# Mutating a minibinder against a Hungatella helix-turn-helix protein

The target was a DNA-binding helix-turn-helix protein from Hungatella.

Target sequence (possibly one domain of the protein): MVYDRAGVAKRIRQRRKELGMSSAEVAGKIGRAVHYYGDIERGTCGMSIETLLDLAHYLDLSVDYILFGQAGEERIDNPDLAYRILKKYDEKTQKEAIEMMKFYLCLRESGKK

Starting binder: HLSLEEQRSILREILIGKRARSDELMDIEIAAYARGEQPSAETKAAMAIVDGQILATVAMIEEIERKLQ

The predicted pose of the binder on its target:
């Protein structure tokens, strides 16, 4: 997986604009130089882990979303994908969904012969 | 003579305009980089000026808010 500097910058910039703040104001909130933070949003430099964590906190974004966007959360080979989908529903619905999945997989297994 | 609340209201309106100008200048810078170019010296200078004005305006609003509390 490759660090997508342009995508990271775009997601940070979009979230900042949604919050109604200028780039200079966000830089002030996280205690960073205005030009440095601006370069992160322009996609012309990377950021330290500390800056990433501060931005995730103040912009109310997950680190995973900042780094990878929706693709990082929706990949089929993500081991947490099923959990992330299921946890949006109540326990009864989760159990029903699991039972339907088991039924389908059982049916598929029988048909392969 | 303007009340503190009126001064704050005027500064907030100014801040809205400066935020919009800062975003416009950054869009220009991003577009230049996408073409493989540097932003003009004029664009870079304008960006530095408006960002400084934003921070000054925020500081003035924060001082007014302290006086109102």

All structures and outcomes here were computed rather than measured, so the predicted effects on binding may be mistaken.

## The contact faces of both helices

The first variant, K44R/M47Q/I54A on helix 2, ranked worse than the starting design, which remained the baseline. Binder Ile54 had rested against the target's Ser22 and Glu25, while Met47 only grazed target Ser23 and Arg42, and Lys44 had no lasting contact. The mutated binder could not be placed reliably on the target. Trimming isoleucine to alanine removes most of its packing surface and was a plausible cause, but the three mutations were not separated.

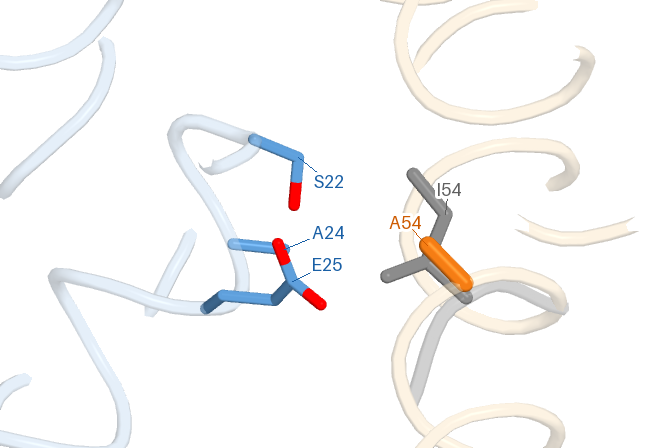
I54A with target Ser22, Ala24 and Glu25; close-ups show the old side chain in gray, the new one in orange and target residues in blue. Throughout, dashed lines are the polar contacts of just the one model drawn; the discussion ignores those that don't recur across predictions.

M26Q/D27H/D51E came out behind in the prediction and was dropped. On helix 1, Met26 had lain against target Arg13, Glu41 and Arg42, and Asp27 had formed a salt bridge with that same Arg13. On helix 2, Asp51 had sat against target Ala24 and Val34. The variant had no convincing binding position. A more polar residue at 26, a lost negative charge at 27 or a longer side chain at 51 could each have contributed.

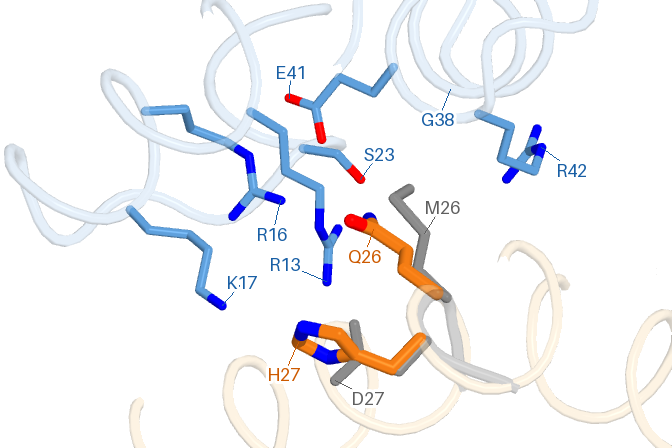
M26Q and D27H laid onto the earlier design's pose, with target Arg13, Arg16, Lys17, Ser23, Gly38, Glu41 and Arg42.

## Along helix 1

L11A ranked better and became the baseline. Neither leucine nor alanine at this helix 1 position kept any contact with the target, so the contacts did not explain the gain. A smaller side chain may have changed how the binder's own helices settled together, though that is only a guess.

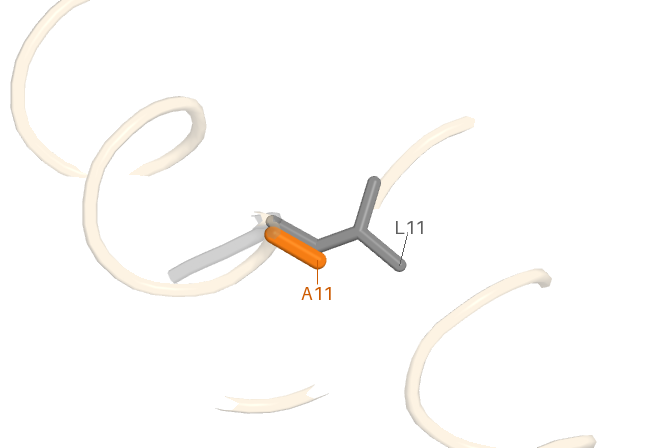
L11A, with no target residue close enough to be drawn.

With D27F added, the design fell far behind in the prediction, and the aspartate stayed. In the L11A baseline, binder Asp27 only brushed target Lys17, yet with phenylalanine there the modelled complex became uncertain. Even a lightly touching carboxylate may have been useful near the target's positive Arg13, Arg16 and Lys17, where a bulky, neutral ring offered no opposing charge.

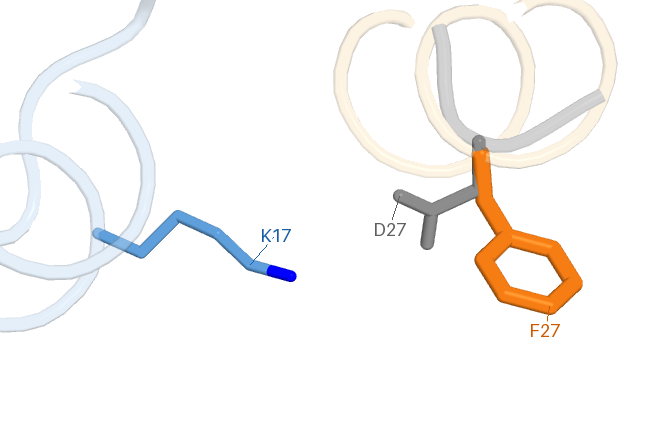
D27F overlaid on the earlier design's pose, with target Lys17.

R12K ranked about level with the baseline and was not adopted. Binder position 12, on helix 1, had no persistent target contact as either arginine or lysine. Exchanging one long, positive side chain for another outside the contact surface presumably altered little.

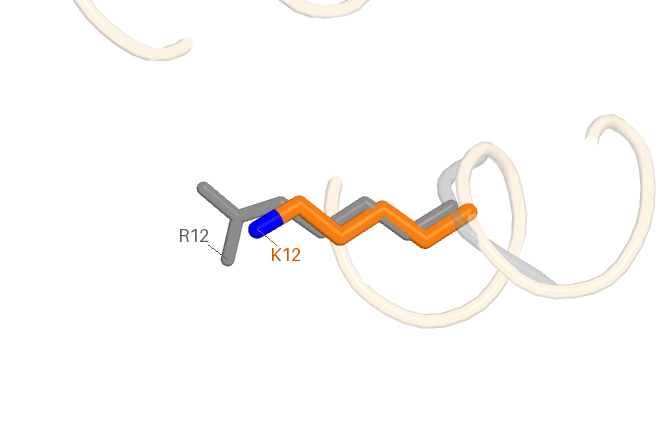
R12K, with no target residue within drawing distance.

## Around target Glu25 and along helix 2

The charge reversal R19E ranked far worse and was discarded. From helix 1, binder Arg19 had donated a hydrogen bond to the backbone of target Gly20, leaned on Ser22 and formed a salt bridge with Glu25. No dependable placement emerged with glutamate. Its carboxylate cannot donate that hydrogen bond and would tend to repel target Glu25, which likely accounted for the size of the loss.

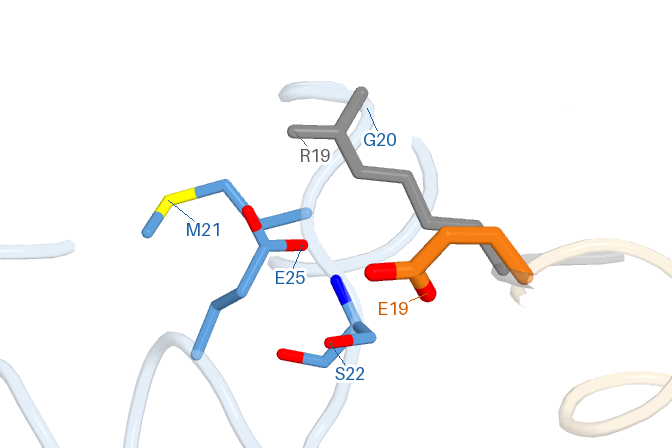
R19E laid onto the earlier design's pose, with target Gly20, Met21, Ser22 and Glu25.

I54Q, on helix 2, came out far behind, so isoleucine was retained. Binder Ile54 had fitted against target Ser22 and Glu25, whereas the glutamine variant had no well-defined interface. Although both target residues are polar, their carbon atoms offer a surface for nonpolar packing. A branched, hydrophobic side chain probably covered it better than a flexible amide, a reading that also fitted the earlier variant containing I54A.

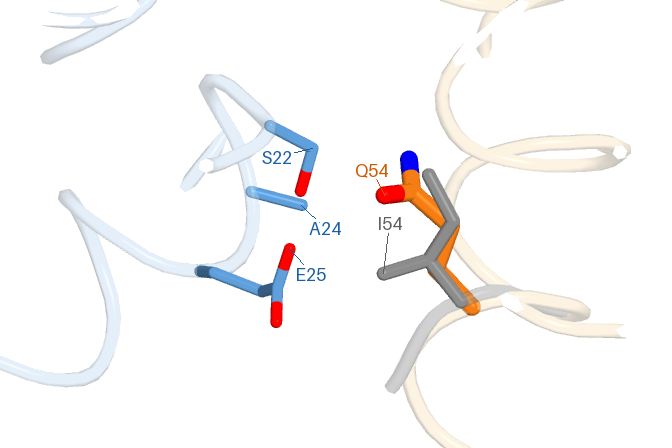
I54Q superimposed on the earlier design's pose, with target Ser22, Ala24 and Glu25.

One position earlier, Q53E came out ahead in the prediction and joined L11A in the baseline. Binder residue 53 made no regular contact with the target before or after. The added negative charge might have acted through longer-range electrostatics or through helix 2 itself, but no direct interaction accounted for the result.

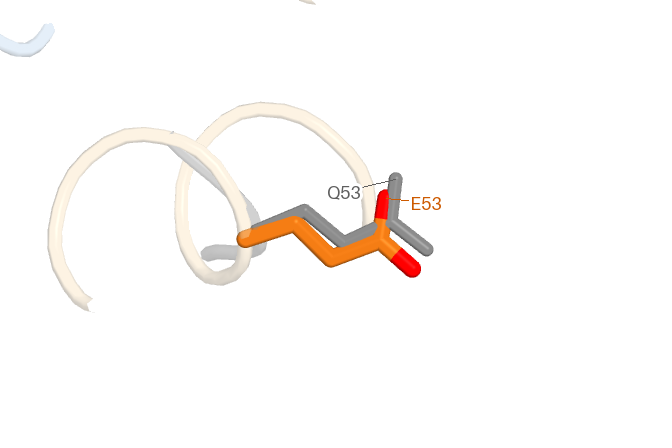
Q53E, with no target residue near enough to show.

## Helix 1 and the target's basic residues

I30D ranked far worse than this baseline and was set aside. Binder Ile30 had nestled against target Arg13 and Arg42, and with aspartate the binder's position became unreliable. An acid next to two arginines can look attractive, but arginine also has a hydrocarbon stem and a flat face that nonpolar groups can cover. The result suggested that this site favored packing that a short, charged side chain could not supply.

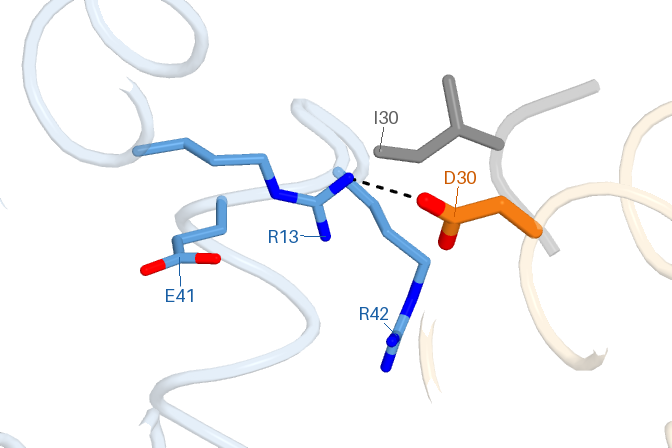
I30D with target Arg13, Glu41 and Arg42.

The helix 1 variant R12K/K18L/D23N ranked better, and all three mutations were carried forward alongside L11A and Q53E. Binder Asp23 had formed a salt bridge with target Arg16 and lain against Lys17. Asn23, nearly the same shape but neutral, kept that packing and made a hydrogen bond to Arg16 instead. Binder positions 12 and 18 had no sustained target contact in either form.

A full negative charge at 23 was therefore dispensable in this setting. R12K alone had made little difference on an earlier baseline, which pointed toward K18L, D23N or the combination, without establishing which.

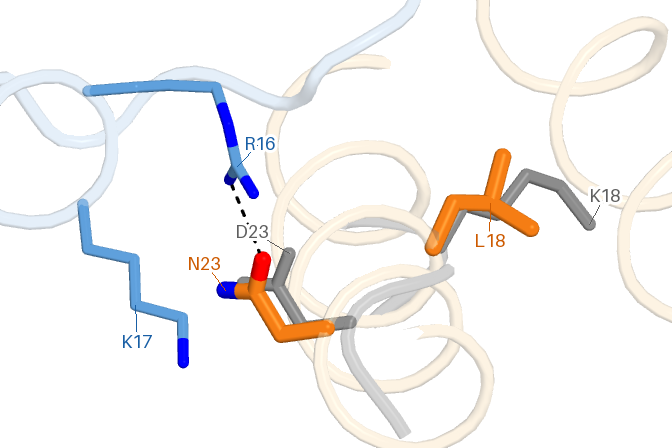
D23N and K18L with target Arg16 and Lys17.

R19I/Y33F/M47L landed far behind the baseline and was not kept. Binder Arg19 had held the target's Gly20 backbone and Glu25, Tyr33 had rested on target Arg42 and Thr44, and Met47 on helix 2 had skimmed target Ser23 and Arg42. The variant yielded no trustworthy complex. Isoleucine can replace neither of arginine's polar interactions, making R19I a reasonable suspect in light of R19E, although the other two mutations could not be cleared.

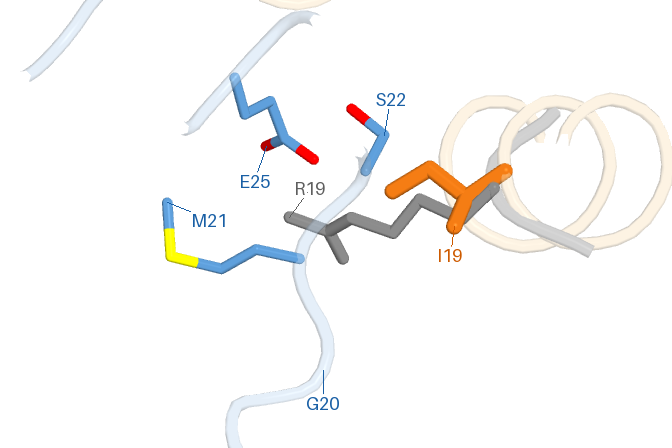
R19I laid onto the earlier design's pose, with target Gly20, Met21, Ser22 and Glu25.

## The start of helix 2 and the site at target Lys17

A41E left the ranking essentially unchanged, and the baseline kept its alanine. Binder position 41, early in helix 2, did not engage the target steadily with either side chain. Set beside Q53E, this suggested that extra negative charge was not helpful everywhere on the binder.

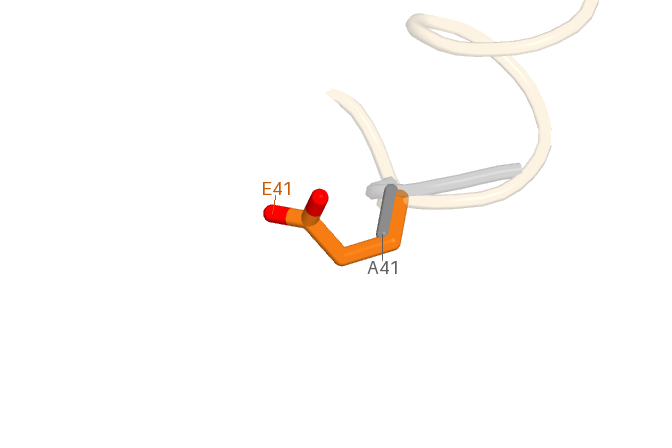
A41E, with no target residue close enough to appear.

For D27M on helix 1, the ranking was far worse, and aspartate was again retained. In the baseline at this stage, binder Asp27 formed a salt bridge with target Lys17, while the methionine variant could not be positioned with any certainty. Both a rigid aromatic and a flexible nonpolar residue had now lost heavily here. Loss of the negative charge was the simplest shared explanation, and it also fitted the variant containing D27H, though all three replacements were larger as well.

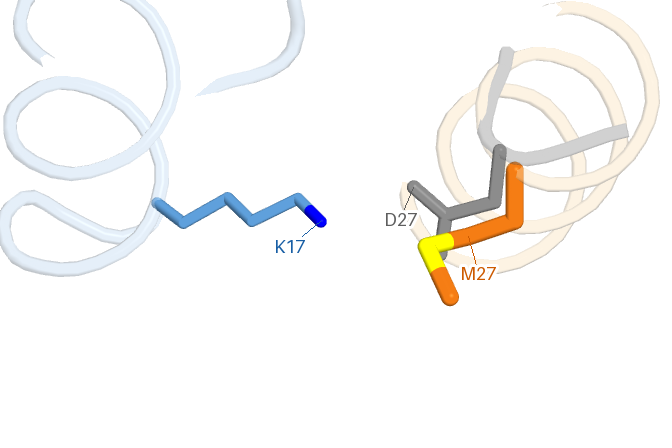
D27M overlaid on the earlier design's pose, with target Lys17.

## The surface from target Ala24 to Arg42

I30Y/D51L/V58K came out far behind in the prediction and was rejected. Binder Ile30 had contacted target Arg13 and Arg42. On helix 2, Asp51 had met target Ala24 and Val34, and Val58 had touched target Glu25. Leucine near nonpolar residues and lysine near a glutamate both sound compatible, yet no credible binding arrangement resulted. All three new side chains were larger, so crowding was possible, but the loss could not be assigned to any one of them.

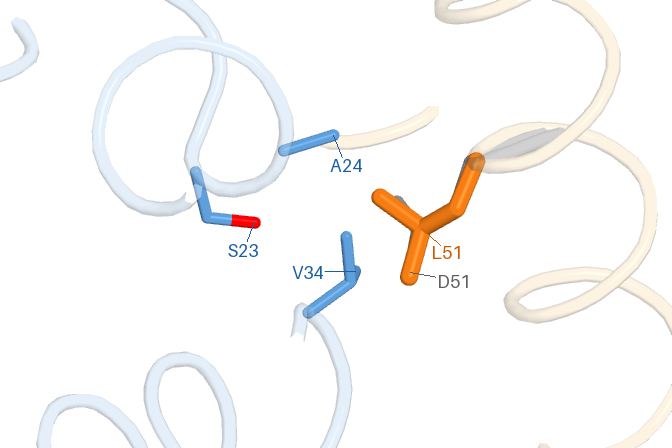
D51L laid onto the earlier design's pose, with target Ser23, Ala24 and Val34.

Y33K/M47Q/D51E ranked far worse, leaving the baseline as it was. Binder Tyr33 had covered target Arg42 and Thr44, Met47 had made only glancing contact with target Ser23 and Arg42, and Asp51 had adjoined target Ala24 and Val34. The new interface was too uncertain to read. Lysine at 33 would have traded an aromatic surface for a positive charge beside an arginine, which seemed unfavorable. However, M47Q and D51E had each appeared in another losing combination, and none of the three was tested alone.

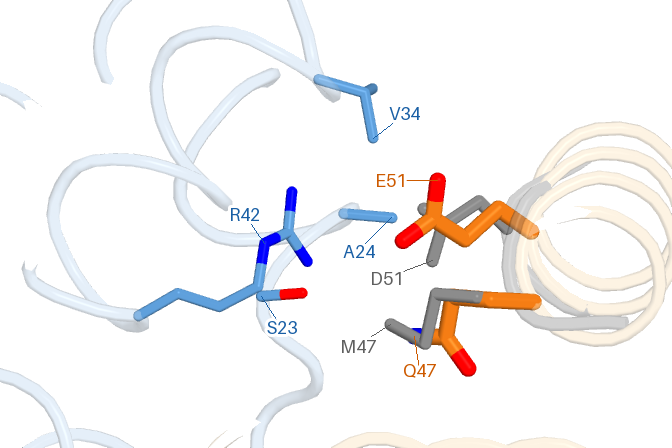
D51E and M47Q superimposed on the earlier design's pose, with target Ser23, Ala24, Val34 and Arg42.

E29D, on helix 1, put the design far behind the baseline and was dropped. Binder Glu29 had both lain along target Arg42 and formed a salt bridge with it. With aspartate, the prediction no longer settled on a clear complex. Because the charge was unchanged and the side chain was just one methylene shorter, reach was probably important. Aspartate's lower preference for helices may have added to the cost.

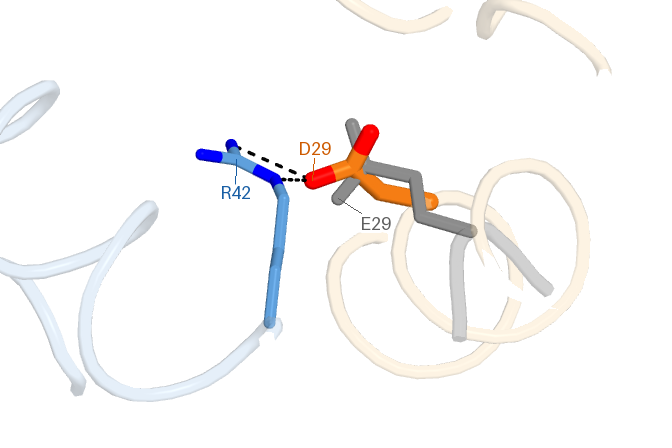
E29D with target Arg42.

The combination I30D/A31E/I54V ranked far worse and was not taken forward. Binder Ile30 had been seated against target Arg13 and Arg42, and Ile54 against target Ser22 and Glu25, while Ala31 on helix 1 had no stable target partner. The variant's placement was doubtful. I30D had already caused a large loss by itself and could have been enough here, so the result said little about whether valine was tolerated at 54.

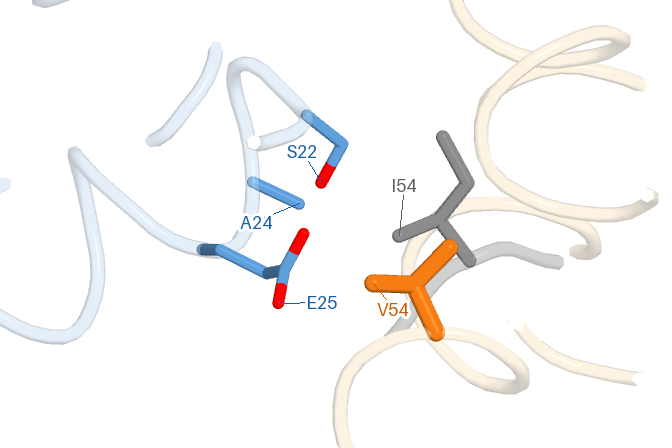
I54V with target Ser22, Ala24 and Glu25.

E29D/M47G/I54F came out far behind in the prediction, and the baseline stood. Binder Glu29 had paired with target Arg42, Met47 had lightly touched target Ser23 and Arg42, and Ile54 had covered target Ser22 and Glu25. No reliable contacts could be read from the variant. E29D alone had been costly, so it was unclear whether a helix-loosening glycine at 47 or a bulky ring at 54 did further harm.

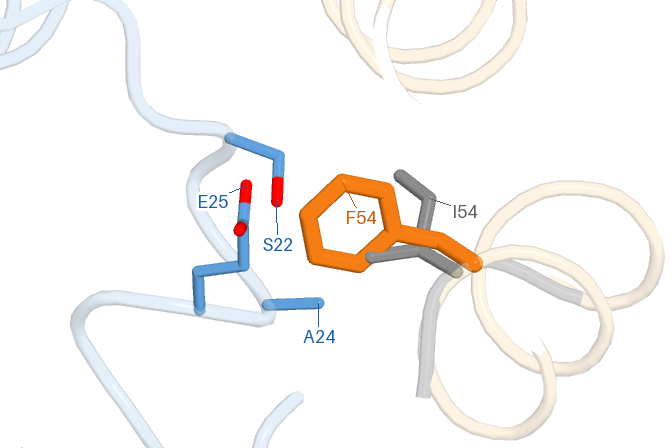
I54F laid onto the earlier design's pose, with target Ser22, Ala24 and Glu25.

## The interface as a whole

The best design overall carried L11A/R12K/K18L/D23N/Q53E. It ranked far better than the start, and its interface was predicted with confidence.

Final binder: HLSLEEQRSIAKEILIGLRARSNELMDIEIAAYARGEQPSAETKAAMAIVDGEILATVAMIEEIERKLQ

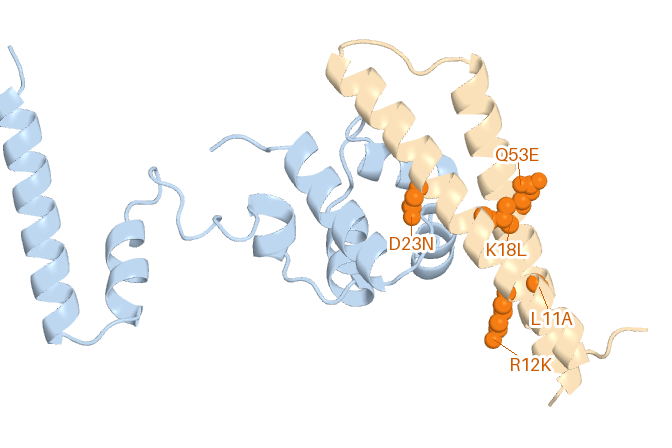
The whole final complex, with the target in pale blue, the binder in pale orange and side chains that differ from the start as orange spheres.

Against this target, the predictions favored a binder with well-placed charges on helix 1: Arg19 for the target's Gly20 backbone and Glu25, Asp27 for target Lys17, and a full-length Glu29 for target Arg42. At binder position 23, a neutral hydrogen-bonding asparagine was sufficient beside target Arg16. They also favored branched, nonpolar packing from binder Ile30 against target Arg13 and Arg42, and from binder Ile54 against target Ser22 and Glu25.

The rest of the modelled interface was packing by binder Met26 (on target Glu41 and Arg42), Tyr33 (on target Arg42 and Thr44), Asp51 (on target Ala24 and Val34), Leu55 (on target Ala24) and Val58 (on target Glu25). None was mutated alone, so their individual requirements remained open.

The changes to avoid, according to the predictions, were reversing the charge at binder position 19, putting large nonpolar residues at 27, shortening the acid at 29, and making 30 or 54 polar. The favored designs left those residues intact, and apart from the conservative D23N, all their mutations lay outside the contact surface.